# Redesigning a nanobody against muconolactone delta-isomerase

The target is muconolactone delta-isomerase from Granulicella pectinivorans: MKRLLLVLLSFAFLSAGLHAQGPVKTTRILAILTIKPGVQRSEFAKLMPDEVKATVRLYLEGKISEWYARGDGKGVVFLMDCATVDEAKALTAELPLDKAGYAEFTFMPLGPLTPLHWLLGDAPGQAAAK

The starting binder is a nanobody: EVQLVESGGGQVETGGSLRLSCQASGSTFSIKSMAWFRQRPGKEREFVATIYRGSGSTTYGSSVKGRFTISRDNAKSTVYLQMNSLKPEDTAVYYCYALRSGDVSWGQGTQVTVSS

This is the structural model for those sequences.
Amino acid sequence: MKRLLLVLLSFAFLSAGLHAQGPVKTTRILAILTIKPGVQRSEFAKLMPDEVKATVRLYLEGKISEWYARGDGKGVVFLMDCATVDEAKALTAELPLDKAGYAEFTFMPLGPLTPLHWLLGDAPGQAAAK
Amino acid sequence: EVQLVESGGGQVETGGSLRLSCQASGSTFSIKSMAWFRQRPGKEREFVATIYRGSGSTTYGSSVKGRFTISRDNAKSTVYLQMNSLKPEDTAVYYCYALRSGDVSWGQGTQVTVSS
């Protein structure tokens, strides 16, 4: 009984250490652009040359590292080199589709996958396998 | 393992100017961009400005655009925030941050107070 309580307190510290991982450090922002329902194709198409030019400029300036068409056909995604949603919003607010109110953005903070070290066997006492 | 040290904060009258500095040390070669954020009393931390190390391109928060200018001296690993036409609502603790691949560093902050 008394020994069990001490073990539970020790296990709680270990569990708290595992569950008390700090917030994932955000090093990138995934920006998901959705074209709003009901936007006329003819109005959307008028902005596309300027939208492409603006997107390429963000890429050349180092603000976007990658971008992709969405597989569902509803827009694009950007992988942005910034650490906060506020900064990402400032960057995307200058895009023609966003200025025109034709697009909605969802932002998801991203950071390194800390659990990958467990898959590579980086536990203490484990040398690089040969 | 980037350390950031802000300086240049202080008290200034409405309409005045201040220049903040942030010097980075440690693994500074890996820095992609440096930025300023601020936290006004009772408010969440808000974005002010970013400058990208490679391109020198800048981005500004809407509340400061046209009044504040971010610049850099890469040889000194230092960024500056020139704050002009200061208003009482610019009163805040100003924080420097550095973005690296896989990590972010924050400074301890410097107080700016704009009096009426």

Residues are numbered sequentially along each chain, not by an antibody scheme. The site on the target includes the helical residues Glu61, Asp86, Glu87 and Leu91, the strand residues Thr27 and Arg28, and loops carrying Gly62, Lys63 and Asp81 to Thr84. The nanobody's CDR2 lies against the target's Glu61 to Lys63, its CDR3 reaches Lys25, Thr27 and Asp81 to Ala83, and its framework phenylalanines cover Thr84, Asp86 and Glu87.

Every structure and every effect on binding described here comes from computation, not experiment.

## Round 1

The nanobody receives two CDR2 mutations, serine 55 to arginine and threonine 58 to asparagine. Ser55 rests against the target's Glu61 and hydrogen-bonds to its backbone, while the backbone of Thr58 bonds to the target's Lys63.

The predicted consequence is greatly weakened binding, and the pair is discarded. No reliable complex emerges. Arginine may be too large for the serine's place, but either mutation could be responsible.

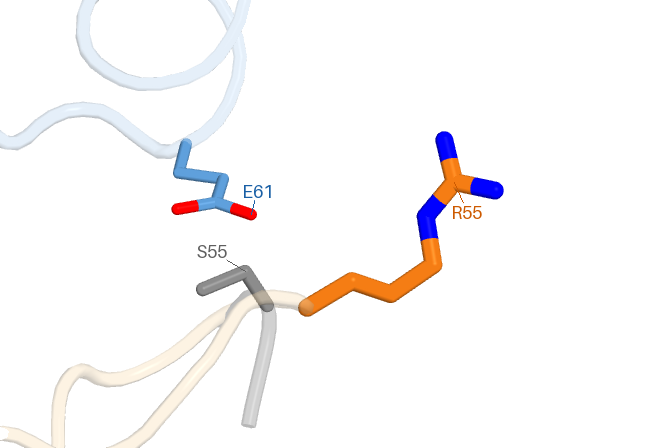
Serine 55 to arginine beside the target's Glu61, with the old side chain gray, the new one orange and target residues blue. Dashes in these pictures mark polar contacts in a single prediction; the text counts only contacts that most of the models share.

## Round 2

In CDR3, the mutations are leucine 99 to isoleucine and aspartate 103 to threonine. Leu99 packs against the target's Thr27, Asp81 and Cys82, and Asp103 forms a salt bridge with the target's Lys25.

This variant's engagement with the target likely fades sharply, so the starting design stays. Its position on the target is uncertain. Threonine cannot form the salt bridge and isoleucine branches closer to the backbone than leucine, but their effects cannot be separated.

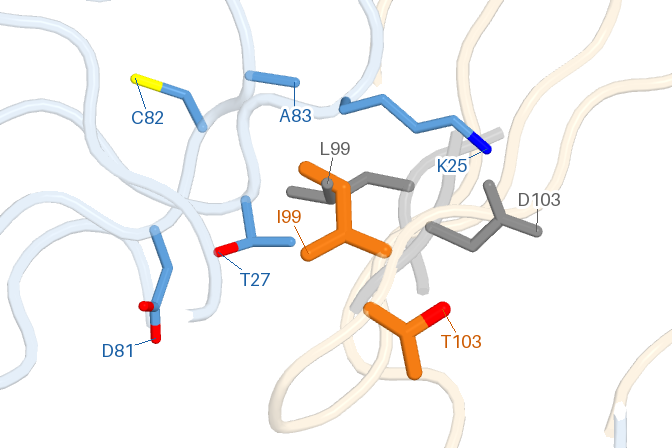
Leucine 99 to isoleucine and aspartate 103 to threonine, with the target's Lys25, Thr27 and Asp81 to Ala83.

## Round 3

Threonine 58 to asparagine returns, now with glycine 102 to leucine. Thr58 bonds through its backbone to the target's Lys63, and Gly102 only grazes the target's Thr27 and Pro112.

When these enter the best design so far, predicted binding weakens, and neither is kept. There is no trustworthy model of the complex. Asn58 is common to two setbacks, which makes it a suspect, although asparagine could in principle keep a backbone bond.

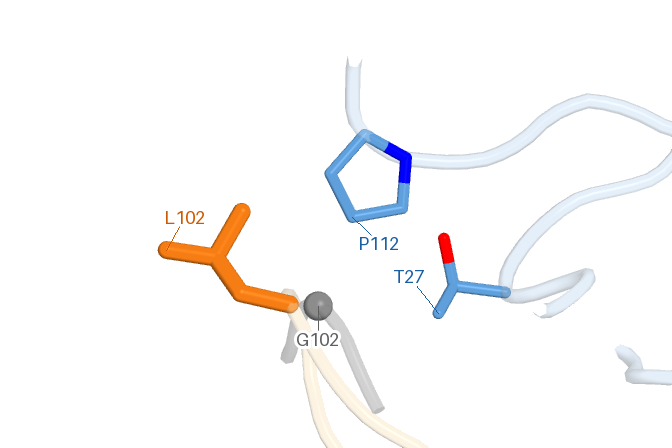
Glycine 102 to leucine near the target's Thr27 and Pro112.

## Round 4

The mutations are serine 101 to aspartate and glycine 102 to aspartate. Ser101 has no lasting contact with the target, and Gly102 lies at the fringe by the target's Thr27 and Pro112.

Swapping them in is expected to give a stronger binder, and both are carried forward. Asp101 forms a salt bridge and a backbone hydrogen bond with the target's Arg28, while Asp102 remains peripheral. The new charge pair is the likeliest explanation.

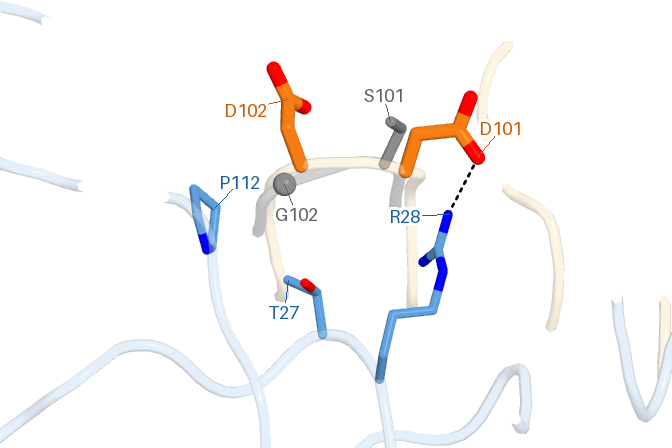
Serine 101 to aspartate and glycine 102 to aspartate, with the target's Thr27, Arg28 and Pro112.

## Round 5

Serine 55 to glycine removes the side chain that lies against the target's Glu61, where the serine also makes a hydrogen bond.

Predicted binding deteriorates severely, and Ser55 stays. The variant cannot be placed with confidence. This mutation acts alone, so the small side chain appears to matter, through its contacts or by restraining a loop that glycine would loosen.

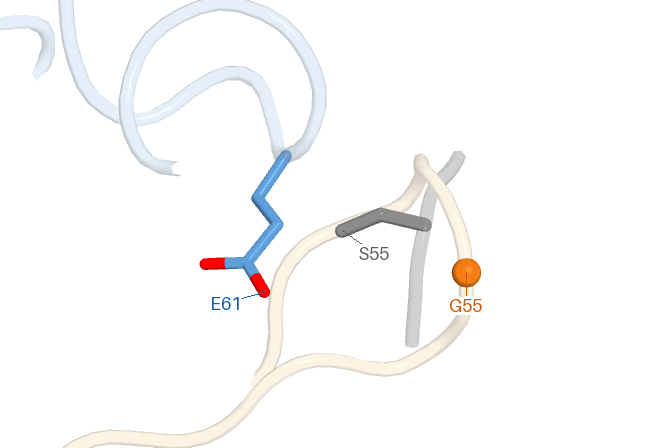
Serine 55 to glycine beside the target's Glu61.

## Round 6

Next come leucine 99 to arginine and arginine 100 to asparagine. Leu99 now packs against the target's Thr27 and Cys82, whereas Arg100 merely brushes Thr27.

The computed consequence is strengthened binding, and both are adopted. Arg99 lies along the target's Asp81, Cys82 and Ala83, hydrogen-bonds to the backbones of Thr27 and Asp81, and forms a salt bridge with Asp81. The nanobody's Tyr52 also gains packing against Asp81, while Asn100 stays marginal. Arginine's long stem and polar tip probably suit this spot, despite the like charge of the target's Arg28 nearby.

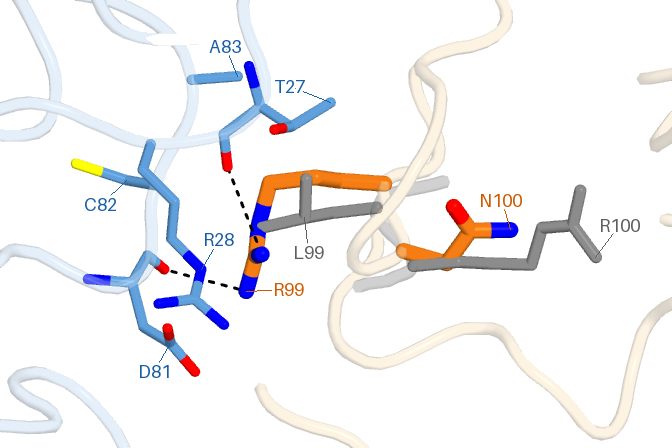
Leucine 99 to arginine and arginine 100 to asparagine, with the target's Thr27, Arg28 and Asp81 to Ala83.

## Round 7

This round combines tyrosine 97 to asparagine with aspartate 103 to proline. Tyr97 packs against the target's Ala83 and bonds to its backbone, and Asp103 pairs with the target's Lys25.

Engagement with the target likely falls steeply, and the pair is dropped. The model yields no dependable arrangement. Asparagine may be too short to reach the target, or proline may distort CDR3.

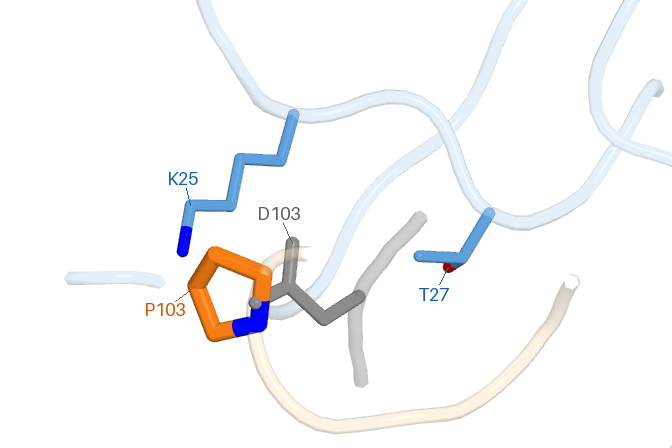
Aspartate 103 to proline, overlaid on the earlier design's pose, near the target's Lys25 and Thr27.

## Round 8

The mutations are tyrosine 52 to arginine and aspartate 101 to tyrosine. Tyr52 sits against the target's Gly62, Lys63 and Asp81 and bonds to the Asp81 backbone. Asp101 bonds to the target's Thr27 and pairs with Arg28.

With these in the best design so far, modelled binding is much weaker, and both are rejected. No convincing complex forms in the model. Losing the ring at 52, placing a positive charge near the target's Lys63 and giving up the salt bridge could each contribute.

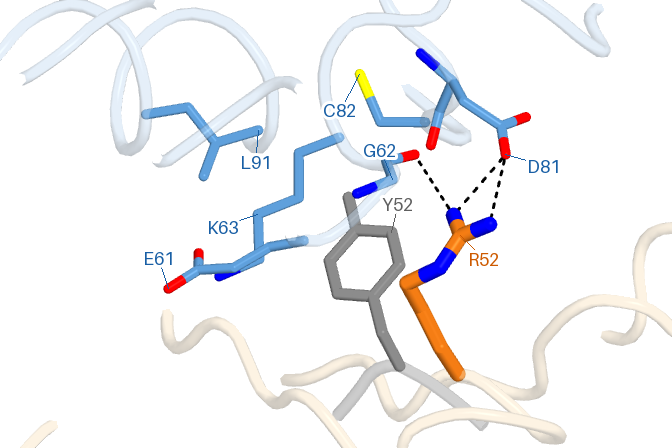
Tyrosine 52 to arginine among the target's Glu61 to Lys63, Asp81, Cys82 and Leu91.

## Round 9

Serine 55 to glycine is paired with asparagine 100 to lysine. Ser55 holds the target's Glu61, and Asn100 hardly reaches the target's Thr27.

The swap is expected to leave a far weaker binder and is not kept. Gly55 makes no stable contact, Lys100 remains marginal, and the nanobody's Tyr52 loses its packing against the target's Gly62 and Asp81. Together with round 5, this suggests that Ser55 helps seat the surrounding loop.

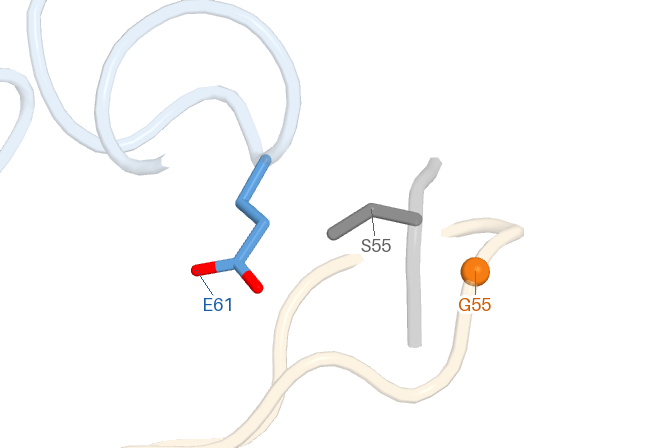
Serine 55 to glycine next to the target's Glu61.

## Round 10

Here the mutations are glycine 54 to glutamate and aspartate 103 to tyrosine. Gly54 has no persistent target contact, and Asp103 makes the salt bridge to the target's Lys25.

Predicted binding improves, and both are carried forward. Glu54 makes no steady contact either, and Tyr103 only skims the target's Lys25 and Thr27. The nanobody's Val104 now packs against Thr27, but its Arg99 loses the Asp81 salt bridge and the Ala83 contact. These changes do not readily explain the gain, though the Lys25 salt bridge is evidently dispensable here.

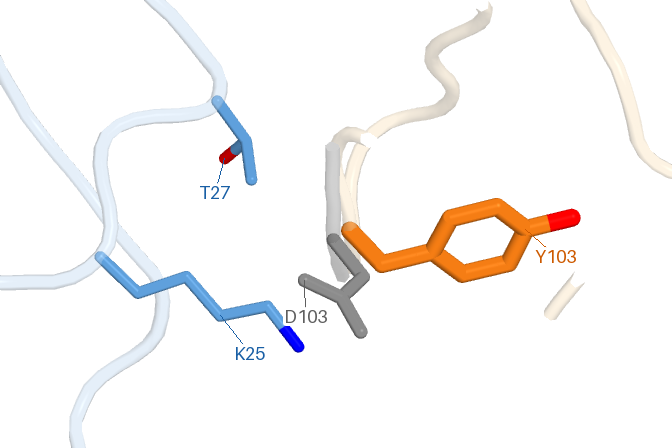
Aspartate 103 to tyrosine near the target's Lys25 and Thr27.

## Round 11

The single mutation is tyrosine 97 to arginine. At this stage Tyr97 packs against the target's Ala83 and hydrogen-bonds to both the Ala83 backbone and Glu87.

The predicted consequence is stronger binding, and Arg97 is adopted. It forms a salt bridge with the target's Glu87. The nanobody's Arg99 regains its contact with Ala83 and no longer sits close to the target's Arg28. A long, positive side chain probably complements this acidic helix better than a neutral one.

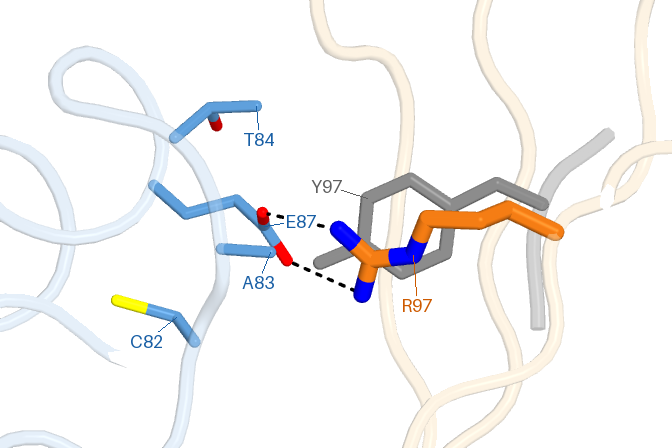
Tyrosine 97 to arginine, with the target's Cys82 to Thr84 and Glu87.

## Round 12

The mutations are aspartate 101 to tyrosine and aspartate 102 to phenylalanine. Asp101 bonds to the target's Thr27 and pairs with Arg28, but also lies near the like-charged Asp81. Asp102 grazes the target's Thr27 and Pro112.

Engagement likely declines, so both aspartates stay. Tyr101 keeps the backbone bond to Thr27, packs against Arg28 and Asp81, and hydrogen-bonds to Asp81. Phe102 stays peripheral, and the nanobody's Arg99 recovers its salt bridge. These gains apparently fail to repay the loss of the charge pair with Arg28, although Phe102 may share the blame.

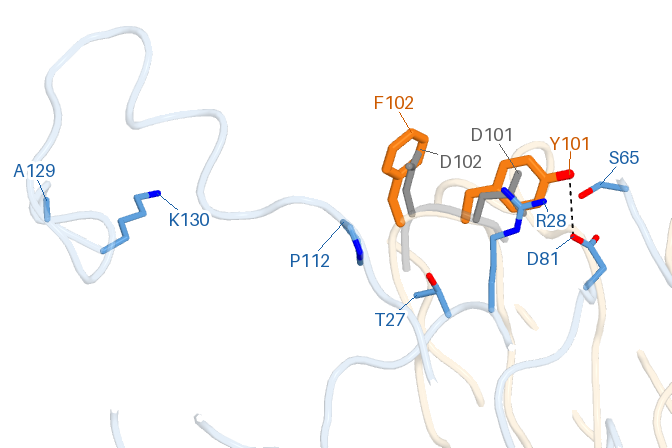
Aspartate 101 to tyrosine and aspartate 102 to phenylalanine, with target residues including Thr27, Arg28, Asp81 and Pro112.

## Round 13

In CDR2, the mutations are serine 57 to asparagine and threonine 58 to isoleucine. Ser57 hydrogen-bonds to the target's Glu61 and Lys63, and the Thr58 backbone also holds Lys63.

Introducing them into the best design so far greatly weakens predicted binding, and they are discarded. The binding arrangement becomes uncertain. This hydrogen-bond network may need small hydroxyl-bearing residues, but neither position has been changed alone.

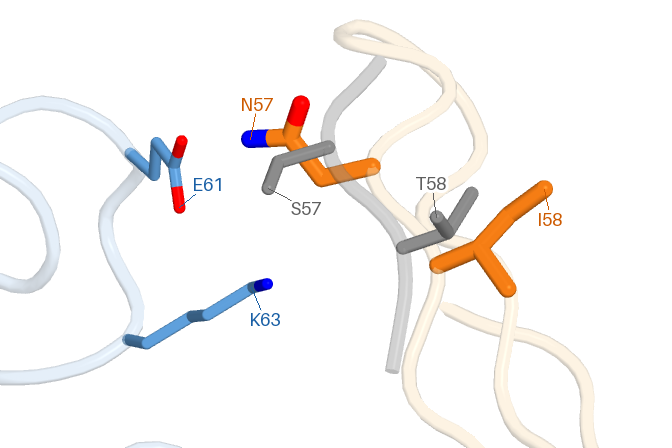
Serine 57 to asparagine and threonine 58 to isoleucine, with the target's Glu61 and Lys63.

## Round 14

Tyrosine 52 to tryptophan accompanies aspartate 102 to isoleucine. Tyr52 contacts the target's Gly62, Lys63 and Asp81, while Asp102 sits loosely by the target's Thr27 and Pro112.

The swap is expected to leave about as good a binder, and the best design so far stands. Trp52 keeps the Lys63 and Asp81 contacts, adds a hydrogen bond to Asp81, and trades Gly62 for the target's Leu91. Ile102 remains marginal. Elsewhere in the nanobody, Arg99 pairs with Asp81 but nears Arg28, and Thr59 loses the target's Ala90. Another aromatic with a hydrogen-bond donor seems able to do tyrosine's job.

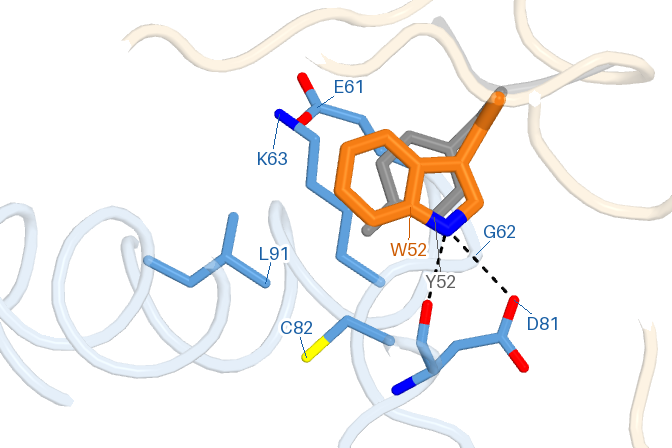
Tyrosine 52 to tryptophan among the target's Glu61 to Lys63, Asp81, Cys82 and Leu91.

## Round 15

Serine 55 to threonine adds a methyl group to the residue that packs against the target's Glu61 and bonds to its backbone.

Binding probably persists essentially unchanged, and the serine is retained. Thr55 reproduces both contacts. Set beside the glycine variants, this points to a small hydroxyl-bearing side chain as the useful feature.

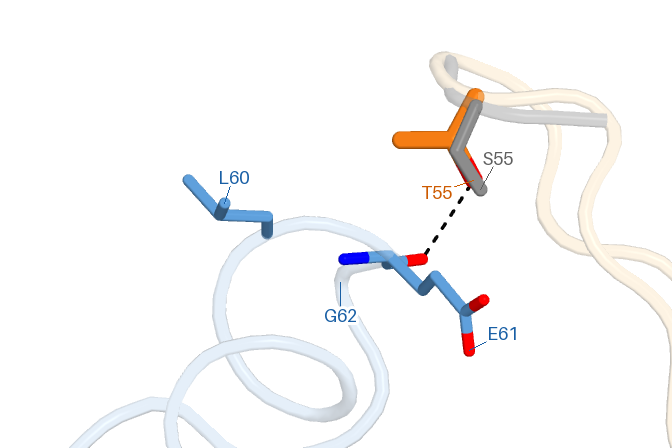
Serine 55 to threonine beside the target's Leu60, Glu61 and Gly62.

## Round 16

Tyrosine 52 to isoleucine replaces the ring that spans the target's Gly62, Lys63 and Asp81 and bonds to the Asp81 backbone.

The computed consequence is much weaker binding, so Tyr52 stays. Ile52 touches only Lys63. Hydrophobicity alone appears insufficient, since isoleucine has neither the reach nor the donor group that tyrosine and tryptophan offer to Asp81.

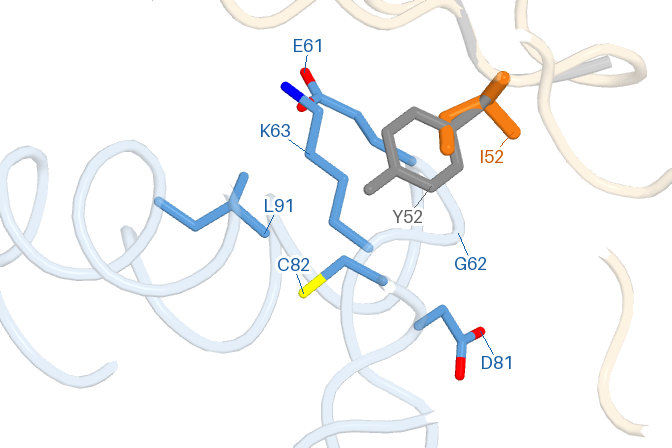
Tyrosine 52 to isoleucine among the target's Glu61 to Lys63, Asp81, Cys82 and Leu91.

## Round 17

The mutations are tyrosine 52 to glutamine and arginine 99 to histidine. Tyr52 links the target's Gly62 and Lys63 with Asp81. Arg99 bonds to the target's Thr27 backbone and lies along Asp81 to Ala83.

Engagement likely drops sharply, and neither is kept. His99 preserves the arginine's contacts and adds packing against Thr27, but Gln52 touches only Lys63. The nanobody's Thr50 also loses its bond to the target's Glu87, and its Asp101 stops packing against Arg28. The resemblance to round 16 makes position 52 the likelier cause.

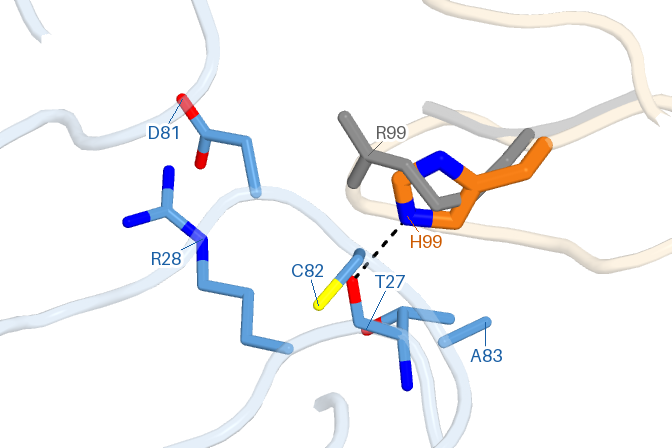
Arginine 99 to histidine, with the target's Thr27, Arg28 and Asp81 to Ala83.

## What this target wants from a binder

The best design overall comes from round 11: EVQLVESGGGQVETGGSLRLSCQASGSTFSIKSMAWFRQRPGKEREFVATIYRESGSTTYGSSVKGRFTISRDNAKSTVYLQMNSLKPEDTAVYYCRARNDDYVSWGQGTQVTVSS

It carries Glu54, Arg97, Arg99, Asn100, Asp101, Asp102 and Tyr103. Its interface is modelled with confidence, and its predicted binding is far stronger than that of the starting nanobody.

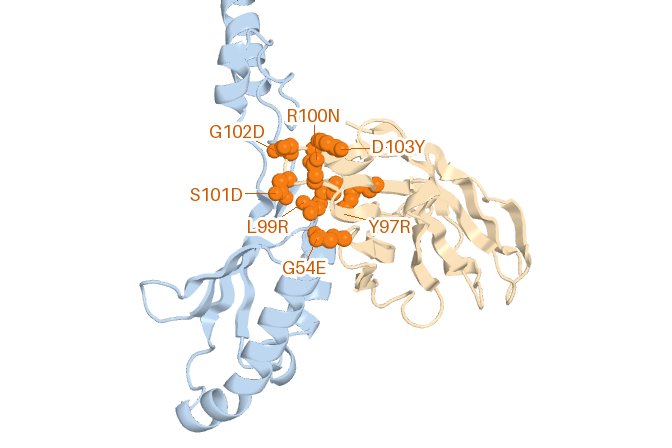
The final complex, with the target pale blue, the nanobody pale orange and side chains that differ from the start as orange spheres.

In CDR2, the predictions favor keeping the starting chemistry. Position 52 suits a large aromatic that can hydrogen-bond to the target's Asp81, and position 55 suits serine or threonine against the target's Glu61. Ser57 and Thr58 are best left holding the target's Glu61 and Lys63, although the evidence comes only from paired mutations. The nanobody's Phe37, Phe47, Thr50 and Thr59 cover the target from Thr84 to Leu91 and remain untested.

In CDR3, the predictions favor side chains matched to their local partners: arginine at 97 for the target's Glu87, aspartate at 101 for its Arg28, and arginine at 99 to lie along its Asp81 to Ala83 and reach the Thr27 backbone. Only Arg97 is tested in isolation. Positions 54, 100, 102 and 103 make little direct contact in the final model.

The predictions argue against glycine at 55, non-aromatic residues at 52 and, less firmly, replacing Thr58 or trading the charge at 101 for aromatic bulk.